Scientist: The target is an acyl carrier protein from Actinomycetes: MIPARDELIAQLRTMYAQALEFPVEVVTADVDLEAELGLDSLQNTMVLALATDRWRLPSSLGAQEPPTPLTVEAVADRILRSS

The starting nanobody is: QWQLVESGGGLVQAGGSLRLSCTASGFAVSLVITGWYRQTAGNEREWVAFINRGGETVYADSVKGRFTISRDNAKNTVYLQMNSLKPEDTAVYYCATKESVDDDARRYWGQGTPVTVSS

The predicted pose of the binder on its target:
Amino acid sequence: MIPARDELIAQLRTMYAQALEFPVEVVTADVDLEAELGLDSLQNTMVLALATDRWRLPSSLGAQEPPTPLTVEAVADRILRSS
Amino acid sequence: QWQLVESGGGLVQAGGSLRLSCTASGFAVSLVITGWYRQTAGNEREWVAFINRGGETVYADSVKGRFTISRDNAKNTVYLQMNSLKPEDTAVYYCATKESVDDDARRYWGQGTPVTVSS
């Protein structure tokens, strides 16, 4: 059910772009979502909820401390480790 | 029906400034994501700056601190203030907008306004 890493990253980039209301090309896999793009904790919670629902992830994923820096790559790698 | 018209391009010396304008018709700029791309000969268009519906802005690394995007809802216009211009900023600048945040939402482009920065 969870896609391979490259496709997972592509889908996460789209989810974060939608939450931030910027085009996907702004959201590279390694951009610091908080420092560079202004992502807040509510927006991150919404993206993790969508990901949890889409890929049937454990609900505890959203309860963990966000990675530092918070990047699409870091979220993808966390998802893959917890599956 | 949706149209974007850019203006303000031209020839400027390095270190100079220009302000580009992008005036929309057929929709309100406050309801869409609007931004600027640029394109040099033989290269793909690259994004420069965006302003989202909430008024938040982002900039490409190559222009941070020199360019400022802004929006005037009463004039239905988005601006790009370009300061401290360099010869590498020479390009055709395009205004672009996206109808909504959906992945498949239509993008609309202006015709472009050329900017030349001489050394």

Colleague: Every structure and binding outcome here is a computed prediction, not a measurement.

Scientist: The first round makes G54R and E56R in the binder's CDR2, numbering sequentially along the chain. G54 grazes target E21, and E56 grazes target L20 and F22. Does the pair reduce affinity?

Colleague: No, predicted affinity stays about level, so the starting design remains the template. R56 rests against target F22 and G38, while R54 finds no lasting partner.

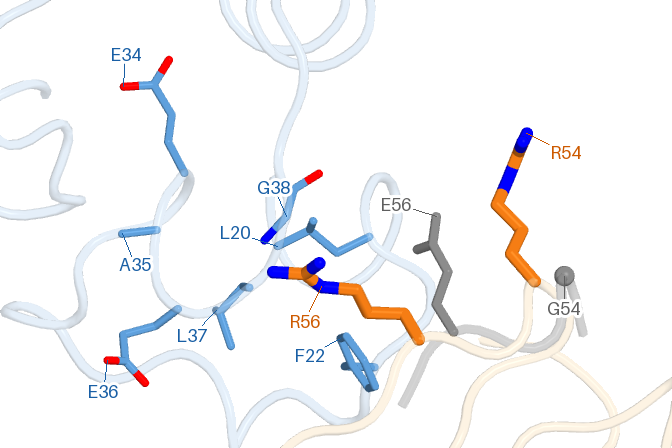
G54R and E56R near target L20, F22 and G38, with old side chains gray, new ones orange and target residues blue. Throughout, dashed lines are the polar contacts of just the one model drawn; the text goes by what most predictions agree on, which may be fewer bonds.

Scientist: Next come I33Y in CDR1 and T57V in CDR2. I33 lies against target E21 and P23; T57 brushes target F22. Where does this variant land relative to the template?

Colleague: Above it in the predictions, becoming the new template. Y33 covers target E21, F22 and P23, and binder V101 gains a backbone hydrogen bond to target Q18. V57 remains peripheral, so the broad aromatic ring may explain the gain, though neither mutation is isolated.

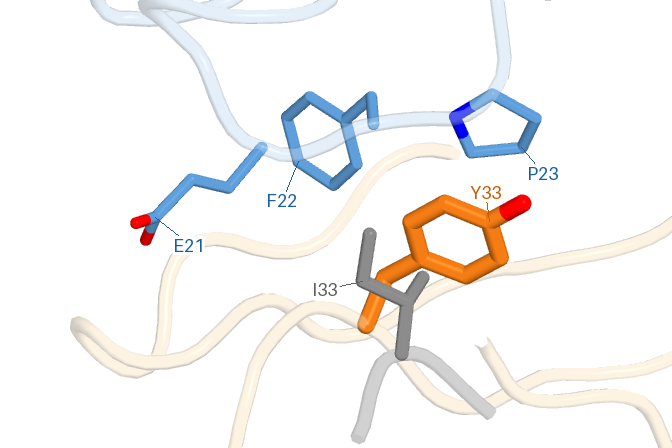
I33Y beside target E21, F22 and P23.

Scientist: In CDR3, D103 skims target T14 and Q18. In which direction does D103P push binding?

Colleague: Downward, as modelled. Proline settles against both helical residues, but its rigid backbone may suit the loop poorly.

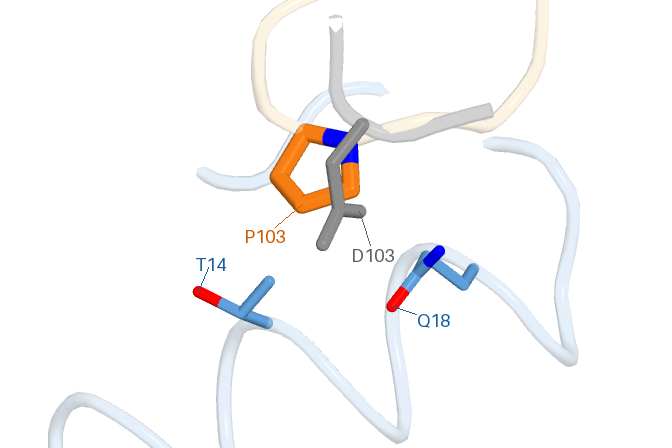
D103P beside target T14 and Q18.

Scientist: CDR2's I51 hardly reaches target F22. Does I51L weaken or strengthen the association?

Colleague: It is predicted to weaken it greatly. Leucine hardly reaches F22 either, and the contacts don't explain the loss.

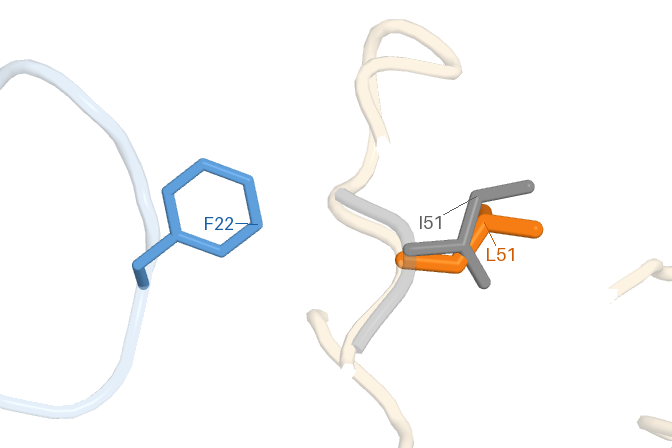
I51L near target F22.

Scientist: CDR3's R107 forms a salt bridge with target E25. Suppose I say R107N would impair recognition. True?

Colleague: True, predicted recognition suffers badly. Asparagine makes no stable contact, probably because it lacks both arginine's reach and its positive charge.

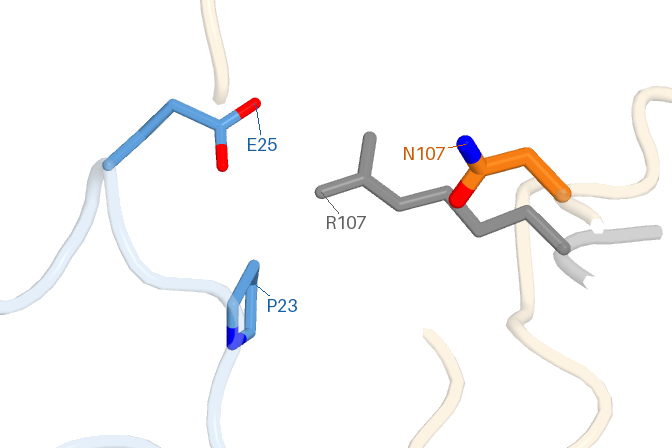
R107N near target P23 and E25.

Scientist: In CDR2, E56 touches target F22, and V58 touches target F22 and V26. Should I expect E56A with V58L to leave binding intact, or change it?

Colleague: Expect a change, much for the worse. No reliable bound arrangement emerges. Leucine might crowd the hydrophobic patch, or alanine might give up useful contact.

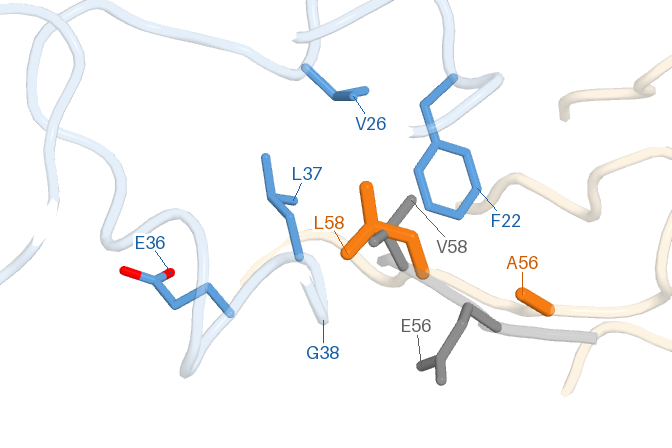
E56A and V58L near target F22, V26 and L37.

Scientist: Binder Y33 covers target E21, F22 and P23, while CDR2's R53 forms a salt bridge with that E21. Do Y33N and R53Y reduce affinity?

Colleague: Yes, predicted affinity falls sharply, and the binder's placement becomes uncertain. Losing the ring at 33, the charge at 53, or both could be responsible.

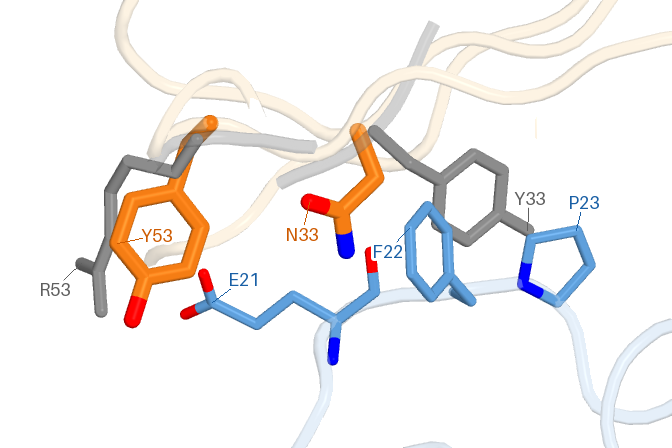
Y33N and R53Y laid onto the earlier design's pose, with target E21, F22 and P23.

Scientist: Now Y33L replaces that same tyrosine, and E56R replaces the glutamate lying against target F22. Where does this pair land relative to the template?

Colleague: Below it, by prediction. R56 reaches target F22 and G38, but L33 keeps only target E21, and binder V101 loses its hydrogen bond. The reduced coverage at 33 is the likelier cause.

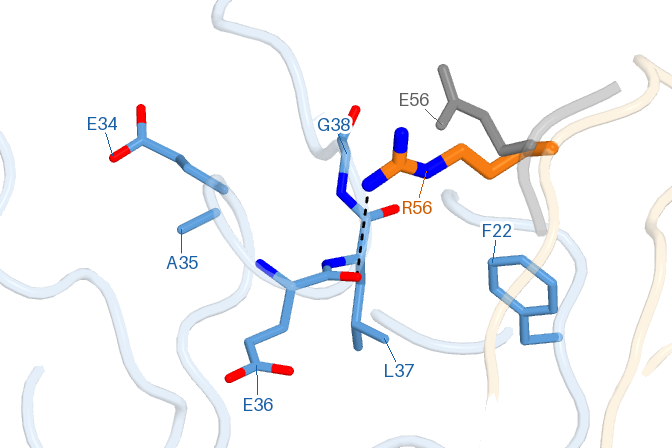
E56R near target F22, A35 and G38.

Scientist: Back to binder R107, the salt-bridge partner of target E25. In which direction does R107Y push binding?

Colleague: Steeply downward in the model. Tyrosine does hydrogen-bond to E25, which suggests that a neutral donor cannot stand in for the positive charge.

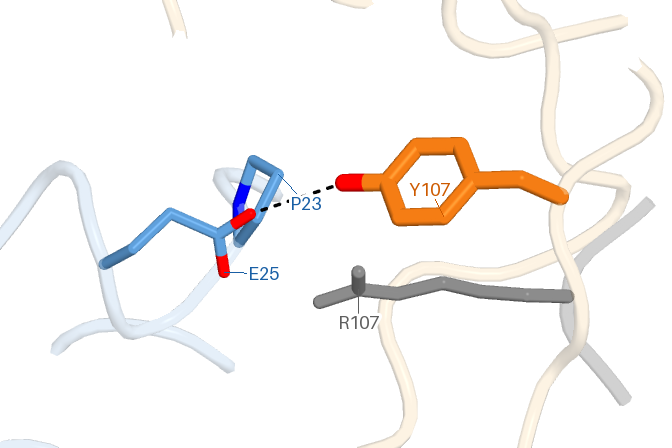
R107Y near target P23 and E25.

Scientist: Binder V58 sits against target F22 and V26. Does V58A weaken or strengthen the association?

Colleague: It greatly weakens the computed association. Alanine keeps F22 but misses V26, and binder Y33 loses target F22 and P23. Valine's bulk seems to help seat the surrounding interface.

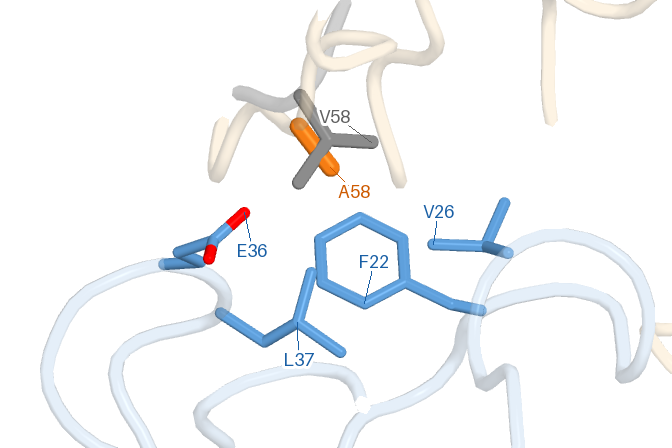
V58A near target F22, V26 and L37.

Scientist: In CDR3, D102 grazes target Q18, and R107 pairs with target E25. D102H with R107L would impair recognition: true?

Colleague: True, severely, in the prediction, which yields no trustworthy pose. The mutations aren't separated, but losing the charge at 107 would fit both earlier replacements there.

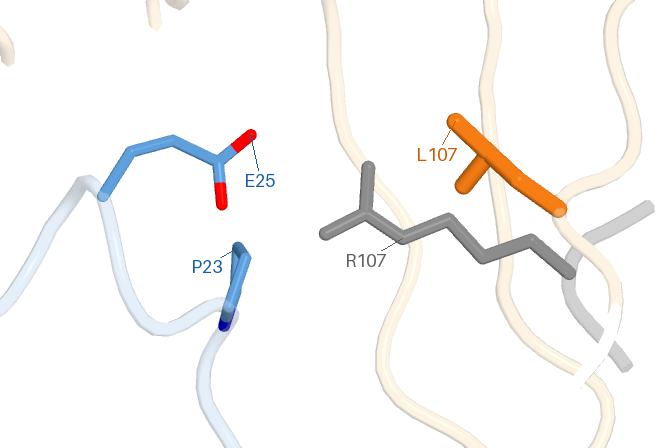
R107L near target P23 and E25.

Scientist: Binder V57 brushes target F22, while V58 meets target F22 and V26. Should I expect V57T with V58A to leave binding intact, or change it?

Colleague: Expect it to get far worse. T57 stays marginal, A58 again misses V26, and binder Y33 loses the same two contacts. V58A alone does similar damage, so we learn little about position 57.

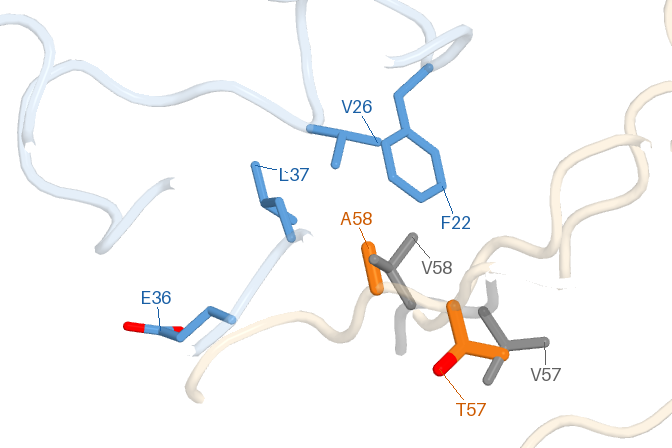
V57T and V58A near target F22, V26 and L37.

Scientist: This round makes E56R alone, where the glutamate touches target F22. Does it reduce affinity?

Colleague: No, it raises predicted affinity and joins the template. Arginine lies along target F22 and G38 and hydrogen-bonds to the backbone of target A35. Its length and charge plausibly suit this acidic surface. That also implicates Y33L in their earlier pairing.

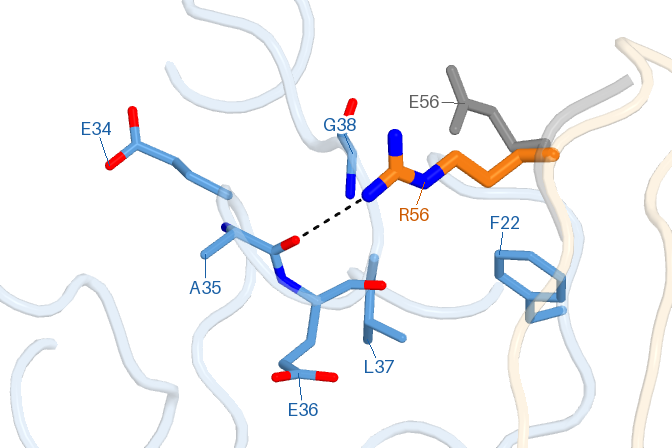
E56R beside target F22, A35 and G38.

Scientist: Binder Y33 spans target E21, F22 and P23, and binder D103 now rests on target T14. Where does Y33L with D103T land relative to the new template?

Colleague: Far below it, as computed. Leucine again holds only E21, and threonine has no consistent partner. Both losses may contribute.

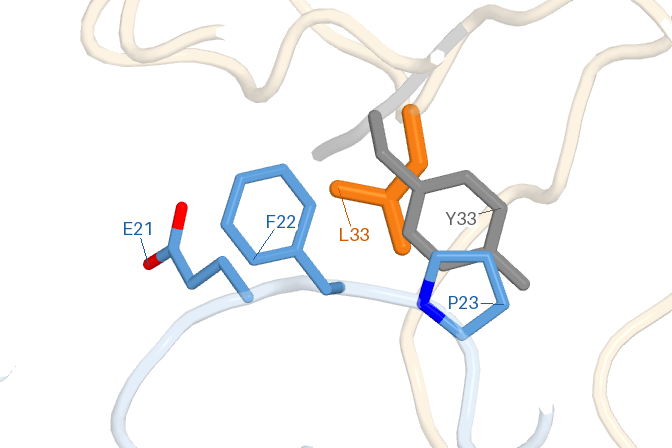
Y33L beside target E21, F22 and P23.

Scientist: CDR1's A28 has no regular contact with the target. In which direction does A28P push binding?

Colleague: Upward, by prediction, so the template takes it. Proline makes no regular contact either. It may stiffen the loop in a useful shape, but the contacts offer no explanation.

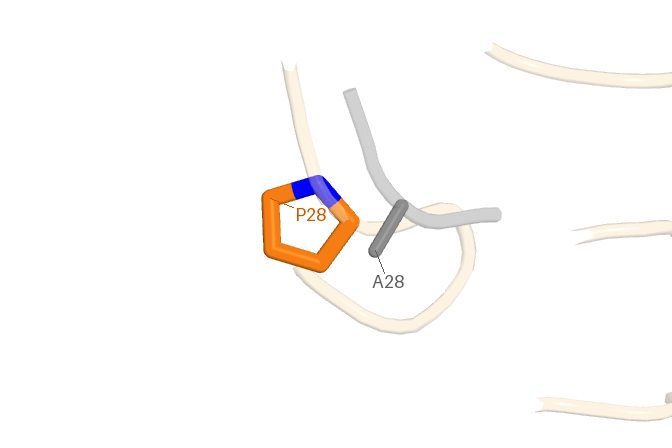
A28P, with no target residue close enough to draw.

Scientist: Binder D103 still meets target T14. On this template, does D103P weaken or strengthen the association?

Colleague: It weakens the modelled association greatly. Proline only skims target T14 and V24, and binder V101 loses its backbone hydrogen bond to target Q18. Both rounds with this mutation suggest that proline constrains CDR3 unfavorably here.

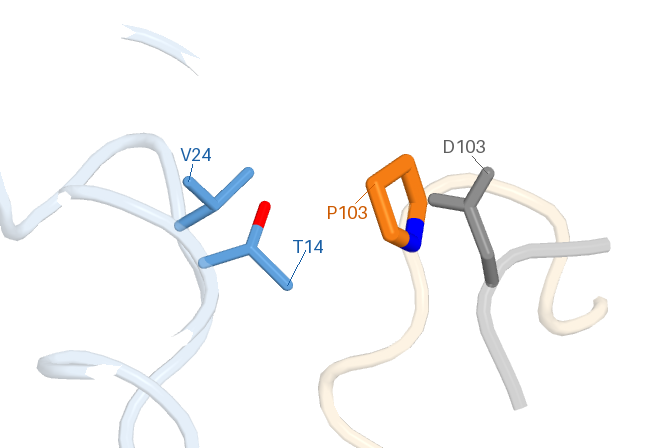
D103P near target T14 and V24, with the old binder laid onto the new pose.

Scientist: Binder R56 contacts target F22, L37 and G38, and binder V58 contacts target F22, V26 and L37. R56M with V58Y would impair recognition. True?

Colleague: True, predicted recognition drops steeply, with no dependable placement. Methionine removes the charge, and tyrosine may be too large for valine's niche; either could matter.

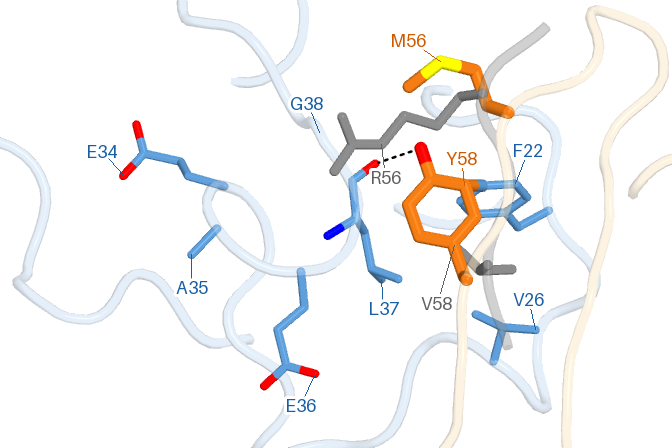
R56M and V58Y near target F22, V26, L37 and G38.

Scientist: CDR1's V32 just grazes target E21. Should I expect V32L to leave binding intact, or change it?

Colleague: Expect a large change for the worse, although leucine makes fuller contact with E21. The contacts leave that unexplained.

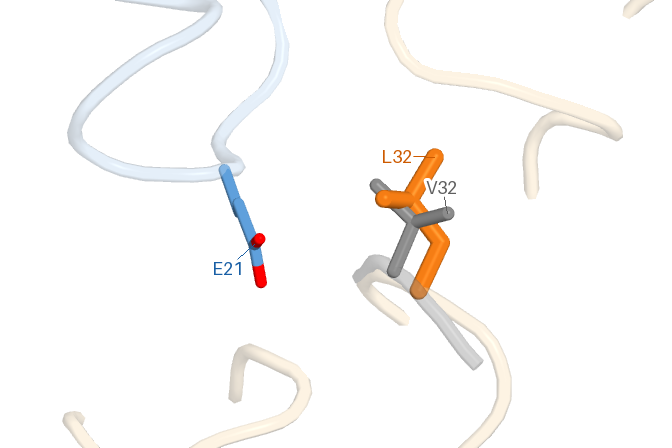
V32L beside target E21.

Scientist: Which design comes out best overall?

Colleague: The one carrying A28P, I33Y, E56R and T57V, predicted to bind far better than the start: QWQLVESGGGLVQAGGSLRLSCTASGFPVSLVYTGWYRQTAGNEREWVAFINRGGRVVYADSVKGRFTISRDNAKNTVYLQMNSLKPEDTAVYYCATKESVDDDARRYWGQGTPVTVSS

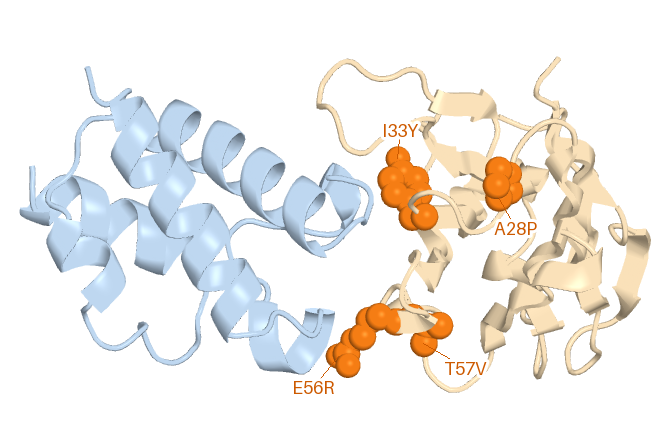
The final complex, target pale blue and binder pale orange, with the side chains from A28P, I33Y, E56R and T57V as orange spheres.

Scientist: What does this target want from a binder?

Colleague: The predictions favor close hydrophobic packing surrounded by positive charges. Binder Y33 and F50 lay aromatic rings on the target's loop at F22 and P23, while binder V58 fits against target F22, V26 and L37. Around them, binder R53, R107 and K64 pair with target E21, E25 and E36 respectively, and binder R56 stretches across target F22, L37 and G38.

Hydrogen bonds complete the interface, from binder Y37 and W47 to target E25, binder N52 to target L20, and binder V101's backbone to target Q18. Proline is favored at binder position 28, outside the contact surface.

In the binder, the predictions argue against neutralizing R107, shrinking V58 or trading Y33 for smaller side chains, and against proline at 103 or leucine at 32 or 51. Larger residues at 58 also look risky, though they appear only alongside other mutations.